# Reshaping a minibinder for a bacterial nuclease domain

A tyrosine on a target strand marks this binding site, with a lysine next door and leucines and a glycine-rich loop nearby. The target is a Phage-Barnase-EndoU-ColicinE5/D-RelE like nuclease 3 domain-containing protein from Bacillaceae.

Target sequence: MENKYGENEYIFTTTDPIGREIRLKSSTFYKHITGGDHERTEFIGEEETIKKVIEDPKYILPDDPFDSSNTRERYIDLIDLRSFNTLKVLVVIVDHGTNDYGDIVTIMAKSRLNQESIKGGAVYVRTNKTRS

Starting binder, 75 residues: DFFDFFSPEEVEMYEFLMASNDPELFNYYKQYDLIMEKRYRNDLRGAPKEADKEAKKQLKKIIKKVKKYVKKQNQ

This is the structural model for those sequences.
């Protein structure tokens, strides 16, 4: 898929469930994630899927719960990617930095999360299912 | 219905973890809850049975670990 954006343009800007602004820069998506740096081509054409996970994640977790100066957080949910015949766990790393907005820095699809990946408290938890 | 898909033991563990205030049990809850949802959604989409077998094994492992952890807390 051809990049339709200038290098410093945003593919999307959206709001997470806590009301924080989160942005995905064209260079991050096309150069670093899907392009030559990481070559994660499974995300080509999945911009809307990524956007929806930012807007309605199952969890938002600290990236490193043992480093209070770390401004990165993991947005986590189950997704259905076109490249796979099963659900994947999407992990979107967002750096909130010192700005009024967060920048997506990397994206991964995993088959599962291990215990080390989910340690610590949660910044956000989607409402749980209850019997009804 | 989501809960009808799972065994009574699996649902009881989910409810136990969900009600817990223990940080270690919260870590198990996050894993357990995600695996349960994946199993349910894979069933709805007609995914291959091999994916369900692996996820079911993961739930069983968590149940065993949680029971071992709780037993130690009661000693």
């Amino acid at each position: 898929m051809e990049n339709k954006y200038g290098e410093n343009e945003y593919i999307f800007t959206t709001t997470d469930p806590i009301g924080r602004e989160i942005r995905l820069k064209s260079s991050t998506f096309y150069k670093h994630i899907t392009g030559g740096d990481h070559e994660r081509t499974e995300f080509i054409g999945e911009e809307e899927t990524i956007k929806k996970v930012i807007e309605d994640p199952k969890y938002i977790l600290p990236d490193d719960p043992f480093d209070s100066s770390n401004t990165r957080e993991r947005y986590i949910d189950l997704i259905d990617l076109r490249s796979f015949n099963t659900l994947k766990v999407l992990v979107v790393i967002v750096d909130h930095g010192t700005n009024d907005y967060g920048d997506i820095v990397t994206i991964m699809a995993k088959s599962r999360l291990n215990q080390e990946s989910i340690k610590g408290g949660a910044v956000y938890v989607r409402t749980n299912k209850t019997r009804s | 219905d989501f809960f009808d898909f799972f065994s009574p033991e699996e649902v009881e563990m989910y409810e136990f973890l969900m009600a817990s205030n223990d940080p270690e049990l919260f870590n198990y809850y996050k894993q357990y809850d995600l695996i349960m949802e994946k199993r349910y959604r894979n069933d709805l989409r007609g995914a291959p049975k091999e994916a369900d077998k692996e996820a079911k094994k993961q739930l069983k492992k968590i149940i065993k670990k949680v029971k071992k952890y709780v037993k130690k807390q009661n000693q």

The binder lays its second helix across that tyrosine, Y59, and target L78 and L87. All structures and shifts in binding described here come from computation, not measurement. Each variant is built on and compared with the template, the best design so far.

## 1. N27→D

Binder N27, in helix 2, only grazes target I118, K119 and G120. With aspartate the design ranks far better and becomes the template. D27 rests against target K119 and hydrogen-bonds to the G120 backbone, while binder N42 and P48 gain contacts along target N85 to L87. A carboxylate probably suits this loop because it accepts backbone hydrogen bonds well and complements the nearby lysine.

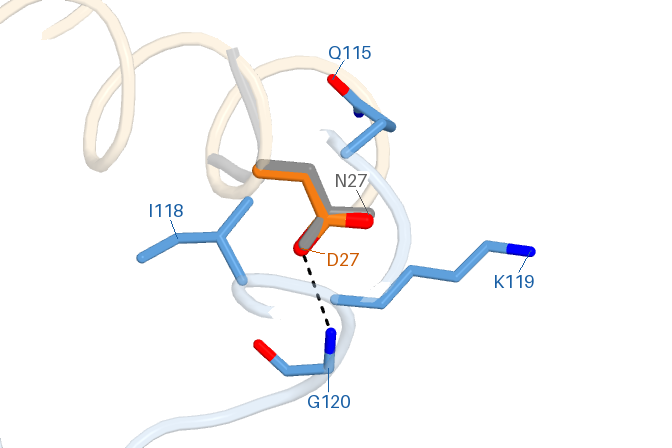
Binder N27→D, old side chain gray and new orange, with target Q115, I118, K119 and G120 in blue. Each close-up shows one of several predicted models, with close polar atoms joined by dashes; the text goes by what most predictions agree on, which may be fewer bonds.

## 2. F3→W + R45→A

Binder F3, in the N-terminal loop, lies against target K129 to R131. Binder R45, in helix 2, pairs with target D80 and contacts N85 and L87. The variant ranks far worse, and its position on the target is uncertain. Either the larger ring or the missing salt bridge could be responsible.

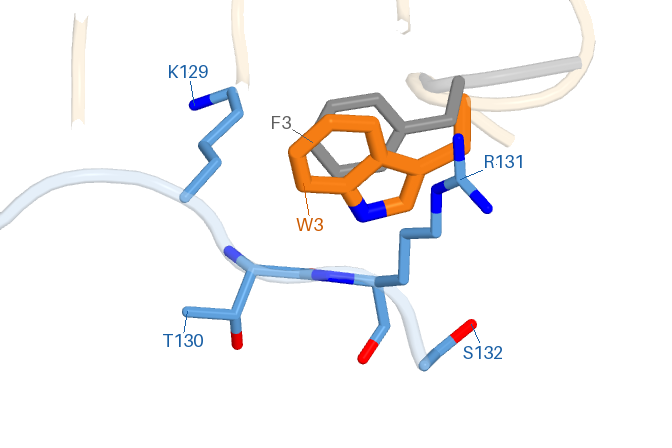
Binder F3→W with target K129, T130, R131 and S132.

## 3. K30→M

Binder K30, in helix 2, sits against target Y59 and I118 and hydrogen-bonds to the I118 and G120 backbone. Predicted affinity falls sharply. M30 still touches target Y59 and I118 and adds L61, but the bonds to the loop disappear, including that of binder D27. Lysine's amino group probably secures the loop in a way methionine cannot.

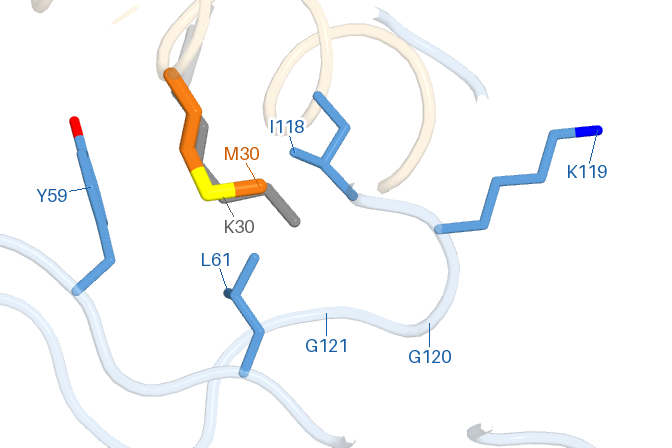
Binder K30→M with target Y59, L61, I118 and G120.

## 4. D33→Y

Midway along helix 2, binder D33 forms a salt bridge with target K58. Tyrosine comes out far behind in the prediction, and no reliable bound arrangement emerges. The change removes a charge and adds a bulky ring, and either might unsettle the helix's fit.

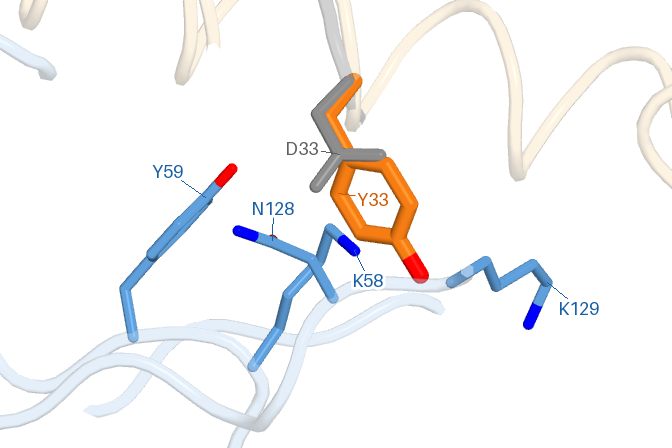
Binder D33→Y with target K58, Y59, N128 and K129.

## 5. D33→I

The same binder aspartate, partner of target K58, becomes isoleucine. Predicted binding is much weaker, and the binder cannot be placed with confidence. Since two differently shaped neutral residues fare alike, loss of the charge pair is the likelier common cause.

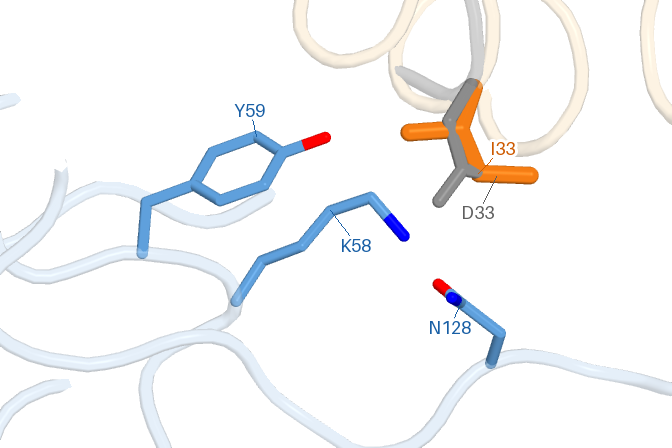
Binder D33→I with target K58, Y59 and N128.

## 6. L34→F

Binder L34, in helix 2, nestles among target K58, L78, V89 and L113. Phenylalanine is expected to reduce affinity. Its ring keeps those neighbors and adds target Y59 and I76, but binder D33 and K38 lose some packing. This mostly hydrophobic patch may take a ring only by displacing the helix slightly, so extra contacts need not mean a better fit.

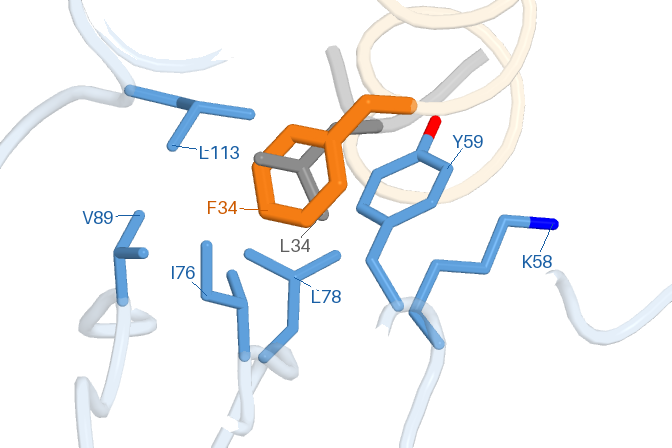
Binder L34→F with target K58, Y59, I76, L78, V89 and L113.

## 7. R45→K

Binder R45 forms a salt bridge with target D80, hydrogen-bonds to the N85 backbone and leans on L87. Predicted affinity rises, and K45 joins D27 in the template. Lysine keeps the positive charge and makes the same contacts, so these do not explain the gain.

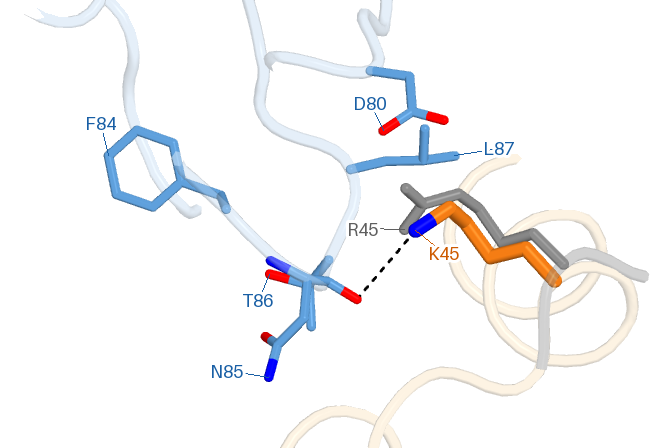
Binder R45→K with target D80, N85 and L87.

## 8. F2→M + E37→D

Binder F2, in the N-terminal loop, touches target R131. Binder E37, in helix 2, pairs with that arginine and lies against target L78. Together the changes rank far worse. The binder shifts, M2 meets target L87 instead, and D37 has no lasting partner. Aspartate may be too short to reach the arginine, though losing the aromatic ring could also matter.

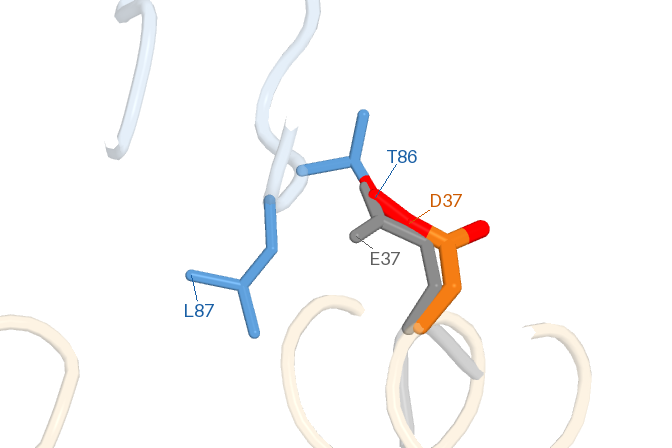
Binder E37→D with target T86 and L87.

## 9. K38→M

Binder K38, in helix 2, stretches over target L78 and L87 and hydrogen-bonds to the S111 backbone. Predicted binding is about the same, so the template stays. M38 retains only the contact with target L78, which suggests that the lysine's hydrogen bond adds little or that a more hydrophobic side chain offsets its loss.

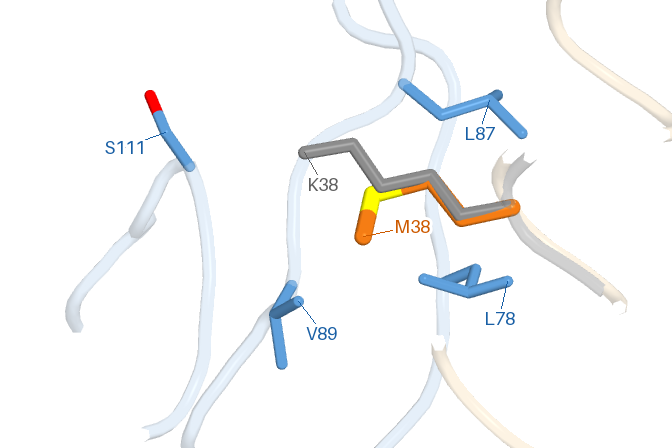
Binder K38→M with target L78, L87, V89 and S111.

## 10. K30→M

This change returns on the template containing K45, where binder K30 touches target Y59 and bonds to the I118 and G121 backbone. The variant ranks worse. M30 again gains target L61 and gives up the loop hydrogen bonds, and binder D27 again loses its bond to target G120. The repetition supports the idea that added packing cannot replace this polar network.

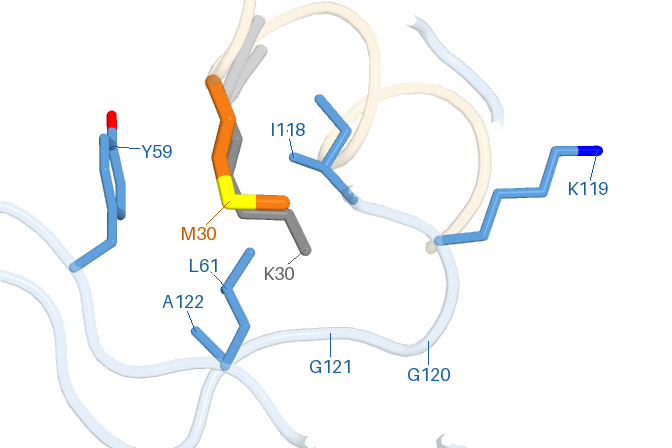
Binder K30→M with target Y59, L61, I118 and G121.

## 11. R41→F + A47→G

Binder R41, in helix 2, rests on target L87, and binder A47, in the following loop, touches target T86. Predicted affinity falls steeply, leaving no dependable model of the complex. A rigid ring may fit poorly where arginine can bend, or glycine may loosen the loop; the effects cannot be separated.

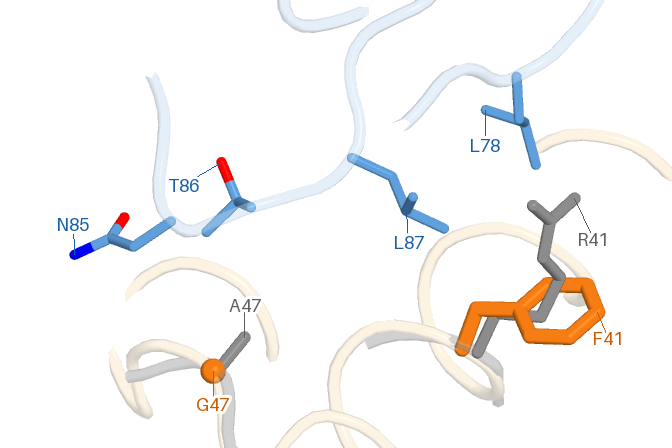
Binder R41→F + A47→G with target L78, N85, T86 and L87.

## 12. F3→H + F26→L

Binder F3 contacts target R131 and S132, while binder F26, in helix 2, covers target G121 and A122. This pair comes out behind in the prediction. Neither new residue holds a steady contact, and binder K30 loses its backbone hydrogen bond with target Y59. Broad, nonpolar rings may suit these loop surfaces, but the share of each change is unknown.

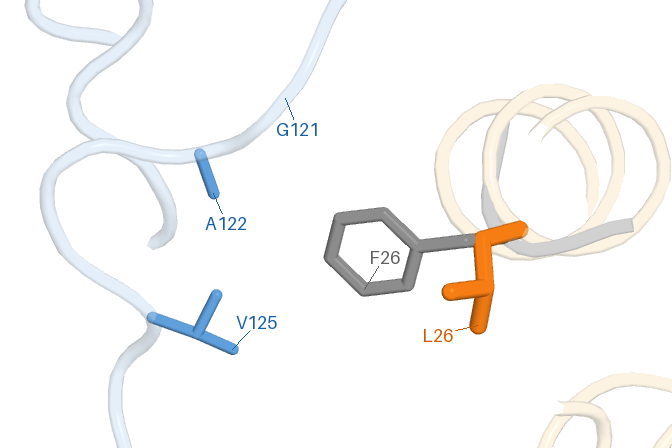
Binder F26→L with target G121, A122 and V125.

## 13. Y40→L

Binder Y40, in helix 2, makes no persistent contact with the target. Leucine here ranks far worse. It has no steady contact either, yet the binder shifts and its K38 leaves target L87. Direct contacts do not explain the result; the tyrosine may support the binder's own fold.

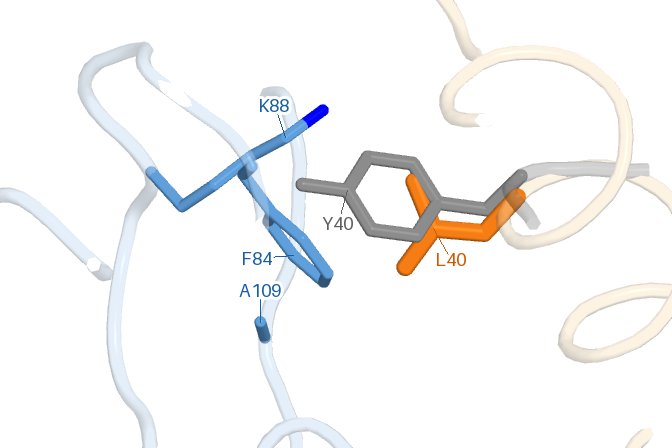
Binder Y40→L with target F84, K88 and A109.

## 14. D33→E + E37→K

In this template, binder D33 pairs with target K58 and R131 and hydrogen-bonds to N128, while binder E37 contacts target R131 and L78. Predicted binding is far weaker, with no well-defined placement. Charge reversal beside the arginine is a plausible cause, although the longer acid at binder position 33 may contribute.

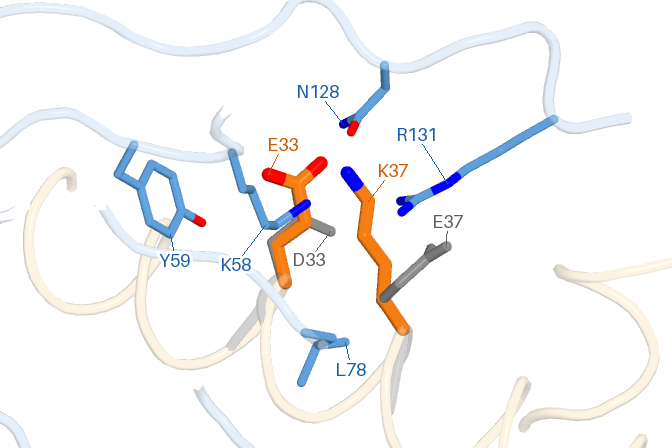
Binder D33→E + E37→K with target K58, L78, N128 and R131.

## 15. E37→F

Binder E37, which touches target L78 and pairs with R131, now changes alone. The change is expected to reduce affinity greatly, and the bound geometry is unresolved. Every replacement tried here shortens or removes the acid, suggesting that both glutamate's reach and its charge matter.

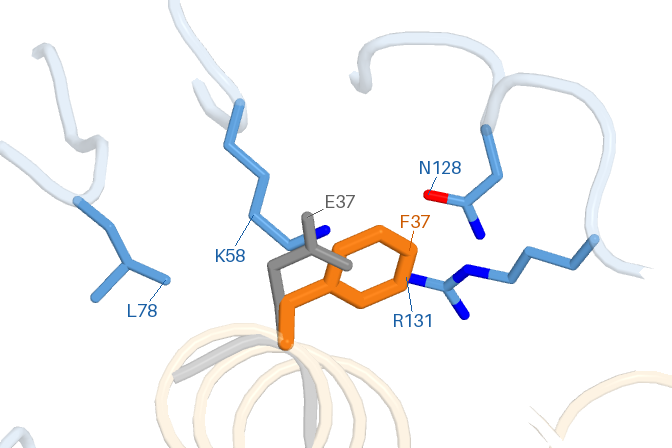
Binder E37→F with target K58, L78, N128 and R131.

## 16. I35→E + K38→M

Binder I35, in helix 2, has no regular target partner, and binder K38 contacts target L78, L87 and S111. The variant comes out ahead in the prediction and becomes the template. E35 forms a salt bridge with target R112, which loses its pairing with binder E54, and M38 lies against target L78 and R112. Because K38→M alone makes little difference, the glutamate probably drives the gain, perhaps with help from the methionine.

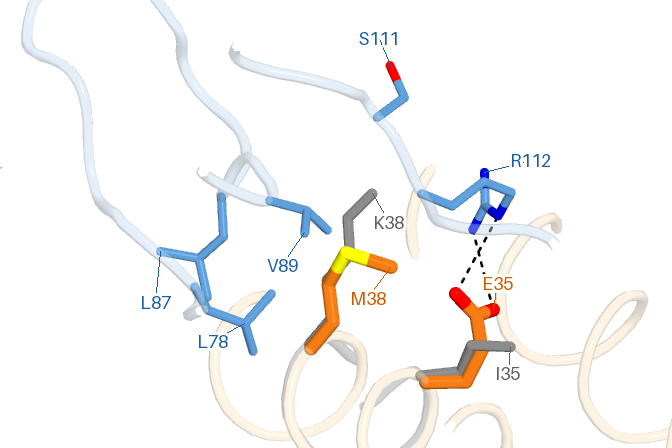
Binder I35→E + K38→M with target L78, L87, S111 and R112.

## 17. F2→Y + D27→A

Binder F2 rests against target R131, and binder D27 engages target K119 and the G120 backbone. The design ranks far worse, and no trustworthy docking results. Given variant 1, removal of the carboxylate is the likelier cause, though the added hydroxyl is not tested separately.

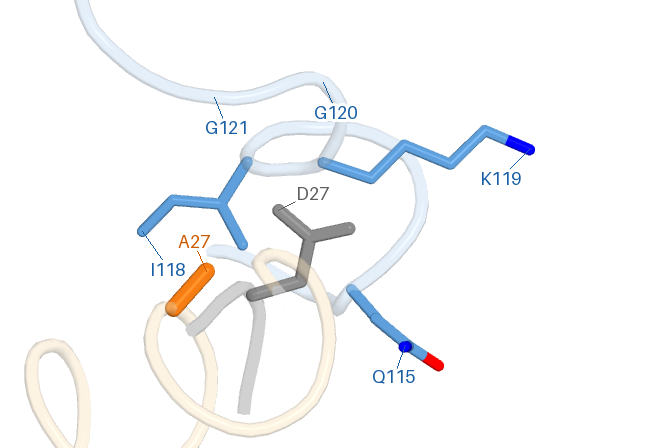
Binder D27→A with target I118, K119, G120 and G121.

## The resulting design and what the target wants

Variant 16 is the best overall. It carries N27→D + I35→E + K38→M + R45→K and ranks far better than the start.

Final sequence: DFFDFFSPEEVEMYEFLMASNDPELFDYYKQYDLEMEMRYRNDLKGAPKEADKEAKKQLKKIIKKVKKYVKKQNQ

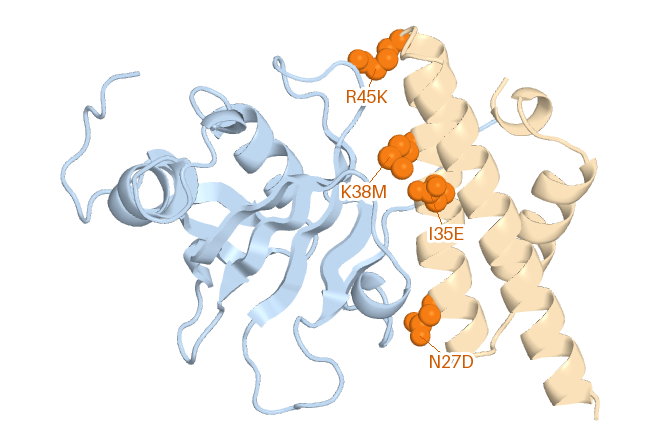
The final complex, target pale blue and binder pale orange, with side chains that differ from the start as orange spheres.

The predictions favor an interface carried by binder helix 2, with acids facing the target's basic residues: D27 at the loop holding target K119, D33 at target K58 and R131, E35 at target R112, and E37 at target R131. They favor lysine at binder position 30, to bond with the glycine-rich loop, and at 45, opposite target D80. Leucine is preferred to phenylalanine at binder position 34, while 38 accepts lysine or methionine.

The predictions argue against hydrophobic replacements for binder K30, D33 or E37, and against leucine in place of Y40 despite its lack of steady contact. Binder F2, F3, F26, R41 and A47 are also best kept, though the evidence for them comes only from paired changes.